# Side-chain changes in a minibinder against a DinB family protein

The starting design is a 64-residue minibinder that lays its first helix across a DinB family protein from Actinomycetes.

Target sequence: MTDAAIPSSPSPQGRTRPDWSGDERSQLAQLLDYNRATVRLKTGGLSDADARRRLTPSPLTSIAGLVAHLVWVERYWIEDVLGGGRVEYPWTDEHPDGDWEQGDTRPLSELLAQYDAACATNREVVAGLDLEHIPRPDSPQPISVRATLLHMIEETARHVGHIDILRELTDGVTGE

Starting design: MSLGRFSSASRRLRLNYAYFRFYDDYREAVRAAGEPFDPEEFEEAFGRAYFPDGDYRFDLFFFF

Backbone model:
Amino acid sequence: MTDAAIPSSPSPQGRTRPDWSGDERSQLAQLLDYNRATVRLKTGGLSDADARRRLTPSPLTSIAGLVAHLVWVERYWIEDVLGGGRVEYPWTDEHPDGDWEQGDTRPLSELLAQYDAACATNREVVAGLDLEHIPRPDSPQPISVRATLLHMIEETARHVGHIDILRELTDGVTGE
Amino acid sequence: MSLGRFSSASRRLRLNYAYFRFYDDYREAVRAAGEPFDPEEFEEAFGRAYFPDGDYRFDLFFFF
């Protein structure tokens, strides 16, 4: 798009596109939110049975599994690492992919509600932090708020792409 | 047997959790003992606790 000053506007599905001329914080937050909203869009109208289908050779990969995984990605990176919250994680020696497995044991509606709640909590956490802030500055692996947001955008968008393909294989629905 | 996982992010997420939980606990322990925090000692302790067979190296260990 080369038209100057085109404002952010909702897509036909009600998502808000980022303001491509906004400041860094607004662009990062709005792009992350655009991808978060795409999770909800691409899972709309699916039954639990359809959301649990295995359509690739991977034994744990399903739309429901991806949503379950994304709940814990949000909780770990923002609520825990950036926010200092302590979260009891679903991984055990017997279930090392316990996050993915929640896709088989929880209704999709519950997983989506958990995802939306995690995203809402995490918007508040990020709003309270400077982008250059490093929560553990003396760690051998220091990670800034900015780097965390960039990773969240990357991981959410990548998994939305996986959901796109699985959705089309399930019922033929396409679109961004 | 190697399993085809749709994403490796789950393994990274678990390792990141272990790393930063261990970091928080280790930092508190050295603080309580009146010792300075040494990043190299921390990583050696983490390696002994979570990679006792030496299967993983920190130069291959990523948080993203």

All structures and outcomes here are computed predictions, and real binding may differ.

The binder's Leu13, Asn16 and Tyr17 meet an aromatic patch that includes target Tyr76, Trp77 and Trp91. Further along, binder Asp24 and Arg27 form salt bridges with target Arg136 and Asp138, while the second helix rests on target Pro140. Each trial makes swaps in the baseline, the best binder so far.

## 1. Arg14Glu and Tyr23Trp

Binder Arg14 contacts target Trp91 and Pro96, while Tyr23 lies against target Arg136 and Ser139 and hydrogen-bonds to Asp138. The variant ranks lower and is dropped. It cannot be placed reliably, so neither the charge reversal nor the larger ring can be singled out.

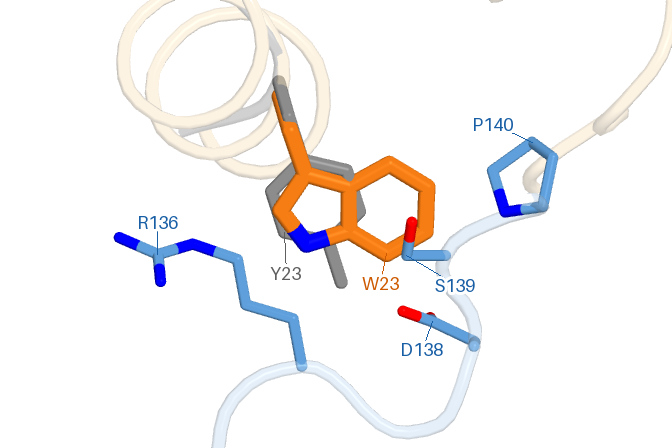
Tyr23Trp overlaid on the earlier pose, with the old side chain gray, the new one orange, and target Arg136, Asp138, Ser139 and Pro140 blue. The close-ups each come from a single predicted structure, whose polar contacts are dashed; the text counts only contacts that most of the models share.

## 2. Ala9Pro and Asn16Met

Binder Ala9, in a loop, grazes target His69, and Asn16 sits against target Tyr76 and Trp77. The pair brings a predicted gain and is kept. Pro9 nestles against target Leu60, Asp97 and Trp100, while Met16 retains asparagine's partners. Proline may steady the loop, and methionine may better suit the aromatic patch.

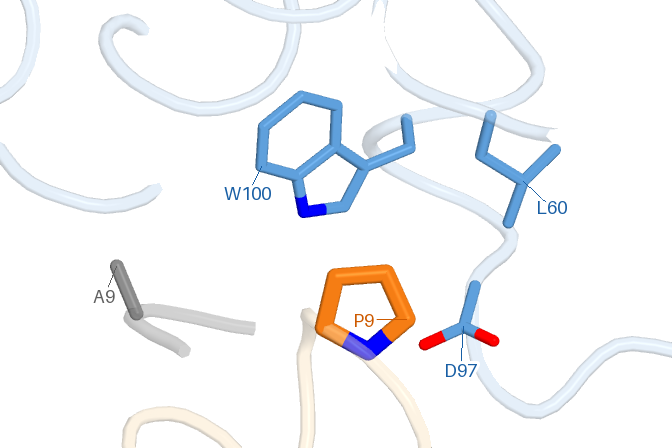
Ala9Pro beside target Leu60, Asp97 and Trp100, with the old binder overlaid on the new pose.

## 3. Arg5Lys, Ser8Gly and Tyr17Ala

Binder Arg5 has no stable partner, Ser8 hydrogen-bonds to target Asp97, and Tyr17 meets target Tyr76, Tyr89 and Trp91. The combination ranks higher and becomes the baseline. Lys5 stays free and Gly8 loses the hydrogen bond, but Ala17 still reaches the same rings. A small side chain may fit them more comfortably, although its effect is not isolated.

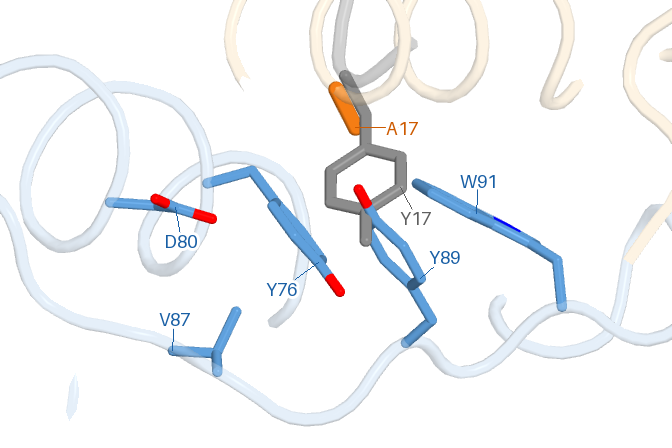
Tyr17Ala among target Tyr76, Tyr89 and Trp91.

## 4. Arg12Lys

Binder Arg12 only brushes target His151. The ranking hardly moves, and arginine stays. Lysine finds no lasting contact, suggesting a peripheral position.

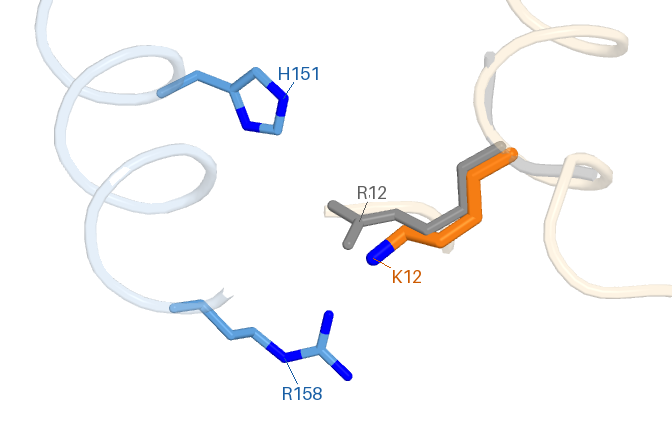
Arg12Lys near target His151 and Arg158.

## 5. Phe20Asn

Binder Phe20, in the first helix, leans on target Val81, Arg136 and Ile143. This swap is predicted to boost binding and is carried forward. Asn20 remains against target Arg136 and adds hydrogen bonds to Tyr76 and Asp80. Its amide probably satisfies polar groups that a phenyl ring cannot.

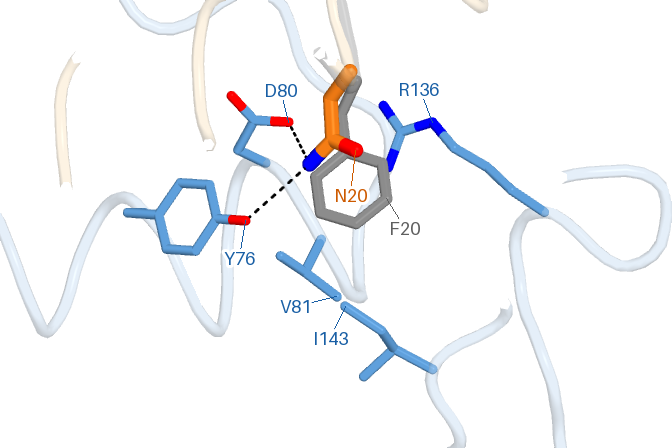
Phe20Asn among target Tyr76, Asp80, Val81, Arg136 and Ile143.

## 6. Pro9Ile, Tyr19Ile and Pro39Trp

Binder Pro9 touches target Leu60, Asp97 and Trp100, while Tyr19 and Pro39 touch target Gln141 and Pro140, respectively. The result is a predicted loss, so the baseline stands. The replacements keep these partners, but binder Ser10 trades contacts with target Asp97 for a hydrogen bond to Trp100, and binder Leu13 leaves target Trp72. The first helix may be seated less well.

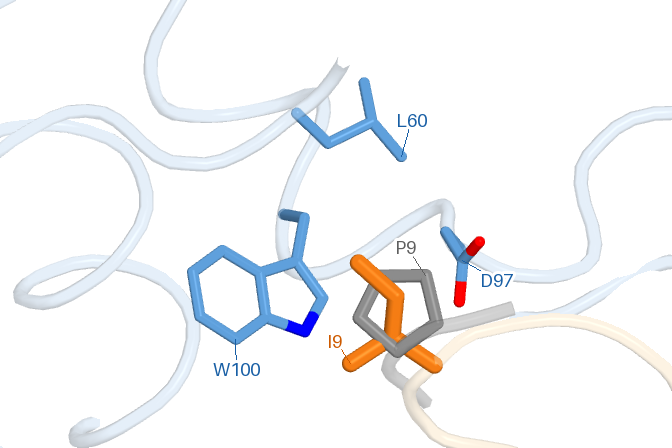
Pro9Ile beside target Leu60, Asp97 and Trp100.

## 7. Arg27Lys

Binder Arg27 forms a salt bridge with target Asp138. The variant ranks about level and is not adopted. Lysine preserves the bridge, so either positive side chain appears to serve.

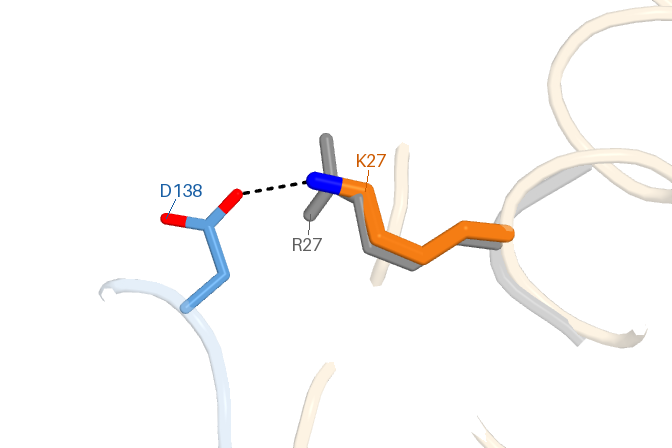
Arg27Lys opposite target Asp138.

## 8. Arg21Tyr, Tyr23Gly and Phe42Leu

Binder Arg21 lies against the like-charged target Arg86, Tyr23 against target Arg136 and Ser139, and Phe42 against target Pro140. A large predicted loss follows, and the swaps are discarded. No dependable pose emerges. Glycine could both remove packing and loosen the helix, but the other swaps may also contribute.

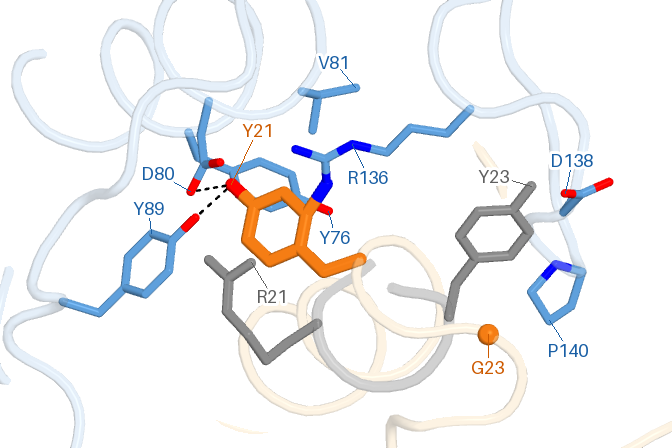
Arg21Tyr and Tyr23Gly with surrounding target residues, including Tyr76, Asp80, Arg136 and Asp138.

## 9. Leu15Val and Phe58Pro

Neither binder Leu15, in the first helix, nor Phe58, in a loop, holds a target contact. Together the swaps rank higher and enter the baseline. Pro58 just reaches target Gln141. Elsewhere, binder Phe6 gains packing against target Pro96, and binder Tyr23 and Glu43 gain hydrogen bonds to target Asp138 and Gln141. The benefit may be indirect, arising from the binder's shape.

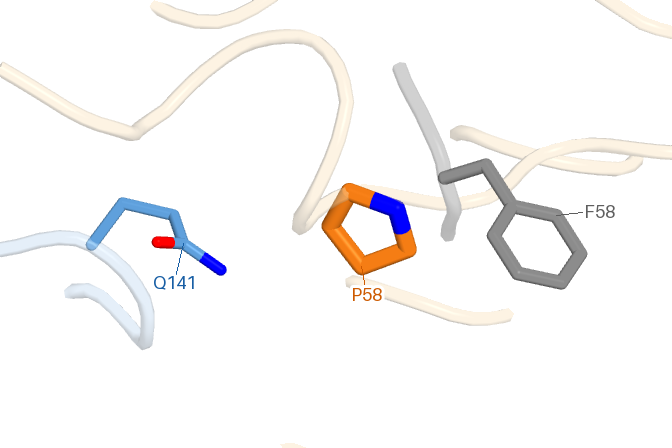
Phe58Pro near target Gln141, with the old binder overlaid on the new pose.

## 10. Arg27Lys and Ala49Glu

Binder Arg27 pairs with target Asp138, while Ala49, in the second helix, has no regular partner. Predicted binding is essentially unchanged, and neither swap is kept. Lys27 maintains the bridge, and Glu49 stays out of the interface.

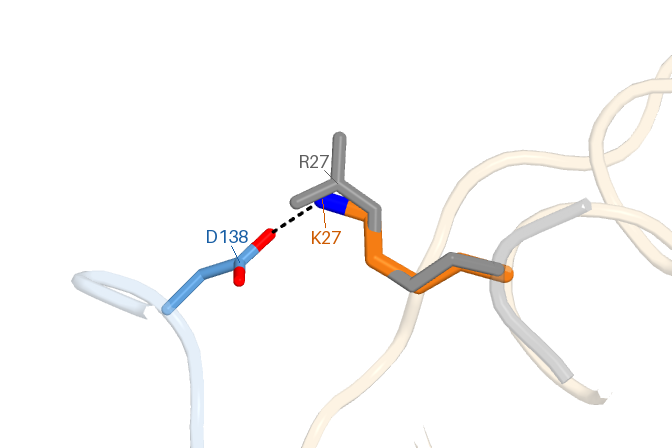
Arg27Lys beside target Asp138.

## 11. Ser2Asn and Tyr56Phe

Binder Ser2 and Tyr56 occupy loops without persistent target contacts. The swaps yield a predicted gain and are retained. Neither new residue engages the target. Binder Leu13 regains target Trp72, but the contacts offer no clear explanation.

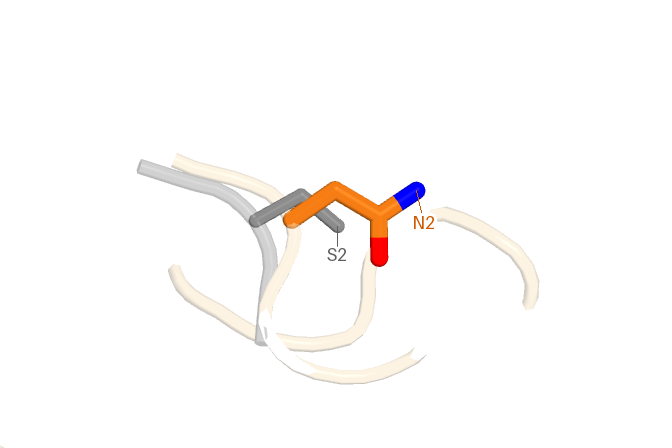
Ser2Asn, with no target residue close enough to draw.

## 12. Arg21Val, Arg27Asn and Phe62Gln

Binder Arg21 touches target Arg86 and hydrogen-bonds to the Val87 backbone, Arg27 pairs with target Asp138, and Phe62 rests on target Gln141. These swaps are predicted to diminish binding and are dropped. Those contacts largely vanish, and binder Leu13 loses target Trp72 and Val73. The losses probably outweigh any relief of repulsion near target Arg86.

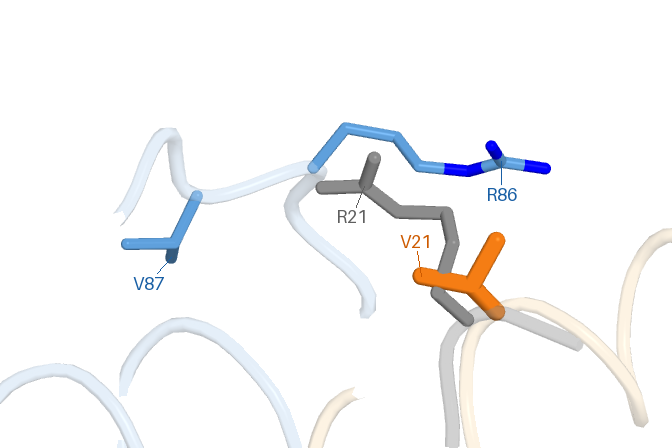
Arg21Val beside target Arg86 and Val87.

## 13. Arg11Ala, Arg27Lys and Glu44Ala

Binder Arg11 skims target Asp97, Arg27 bridges to target Asp138, and Glu44 lacks a steady partner. The outcome is about even, leaving the baseline in place. Lys27 keeps its bridge, and binder Arg14 gains one with target Asp97, without evident net benefit.

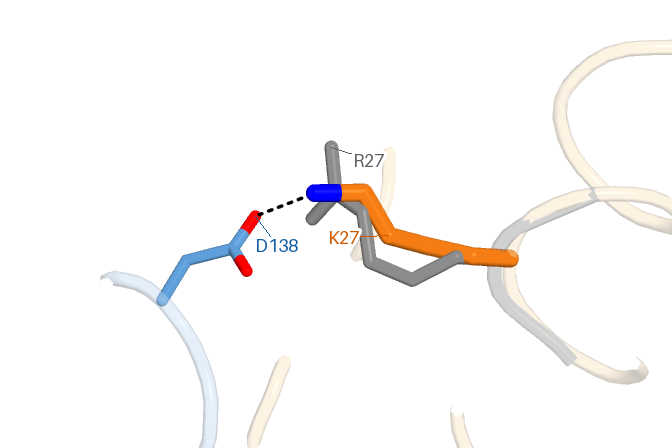
Arg27Lys facing target Asp138.

## 14. Ser10Gln

Binder Ser10, at the start of the first helix, touches target Trp91 and hydrogen-bonds to Asp97 and Asp99. Glutamine ranks lower, so serine stays. Gln10 retains only packing against target Asp97, and neighbouring Pro9 loses target Leu60, Asp97 and Trp100. The longer side chain probably pushes this segment away from the target loop.

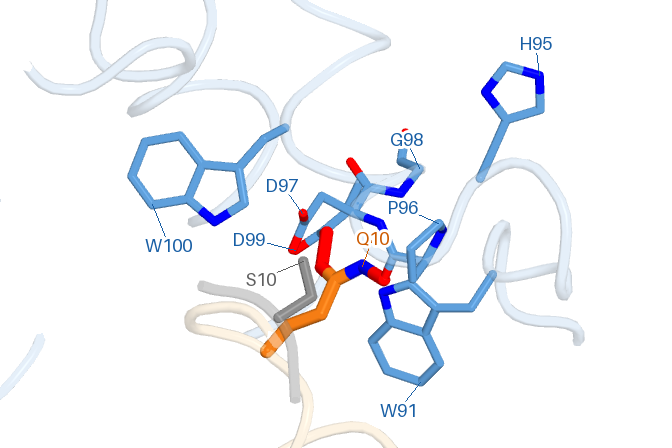
Ser10Gln beside target Trp91 and the loop from His95 to Trp100.

## 15. Gly4Ser and Phe6Leu

Binder Gly4 now has no firm contact, while Phe6 lies on target Asp93 and Pro96. The variant ranks much the same and is set aside. Leu6 only grazes target Pro96, suggesting that the ring's packing contributes little.

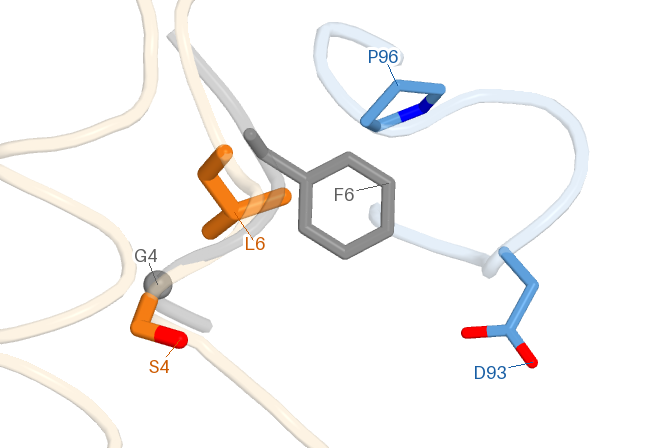
Phe6Leu and Gly4Ser with target Asp93 and Pro96.

## 16. Leu3Phe, Glu28Ala and Glu44Ala

None of these binder residues consistently touches the target. There is no appreciable predicted change, and the baseline holds. The replacements also remain unengaged, which probably explains their tolerance.

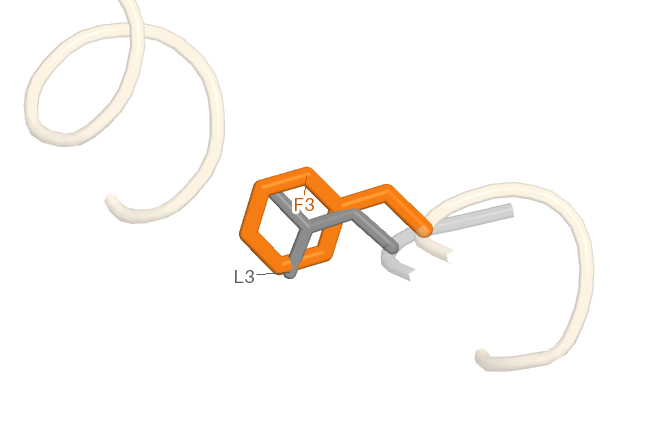
Leu3Phe, with no target residue within drawing range.

## 17. Arg27Lys

Binder Arg27 still pairs with target Asp138. The swap is again neutral in the ranking, and arginine remains. Lysine makes the same bridge, supporting the view that charge matters more here than shape.

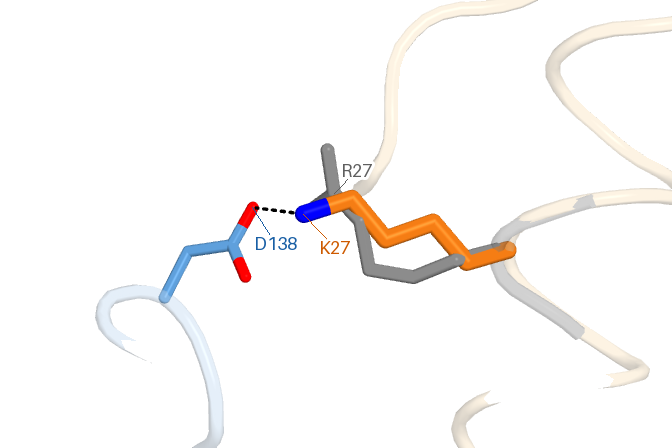
Arg27Lys next to target Asp138.

## What the predictions favor

The best design, from trial 11, ranks far higher than the start and has a confidently predicted interface. It carries Ser2Asn, Arg5Lys, Ser8Gly, Ala9Pro, Leu15Val, Asn16Met, Tyr17Ala, Phe20Asn, Tyr56Phe and Phe58Pro.

Final design: MNLGKFSGPSRRLRVMAAYNRFYDDYREAVRAAGEPFDPEEFEEAFGRAYFPDGDFRPDLFFFF

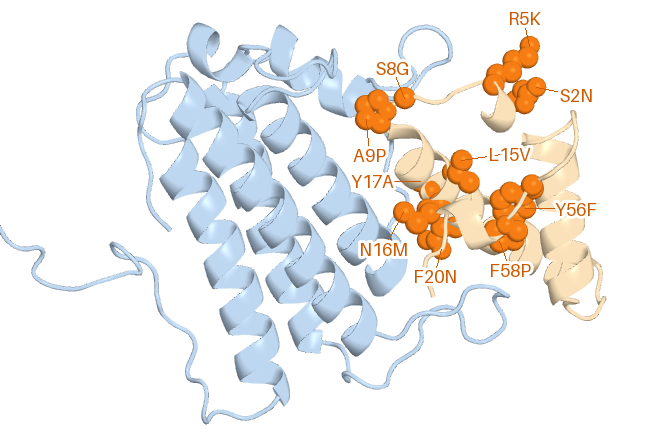
The final complex, with the target pale blue, the binder pale orange, and side chains that differ from the start as orange spheres.

Single swaps give the clearest preferences. The predictions favor a small hydrogen-bonding serine at binder position 10, facing target Asp97 and Asp99, and a polar asparagine at position 20, near target Asp80 and Arg136.

Less direct evidence favors binder Pro9 against target Leu60 and Trp100, and a nonpolar face of Leu13, Met16 and a small Ala17 against the aromatic patch. Binder Asp24 and Asp25 complement target Arg136 and Arg86, while position 27 accepts arginine or lysine opposite target Asp138. Binder Tyr23, Pro39, Phe42 and Glu43 cover the target loop from Arg136 to Gln141.

The predictions argue against a long glutamine at binder position 10 or a phenyl ring at 20. They also suggest caution in replacing Pro9, Arg21 or Tyr23, reversing the charge at 14, or removing it at 27, although those losses come only from combined swaps.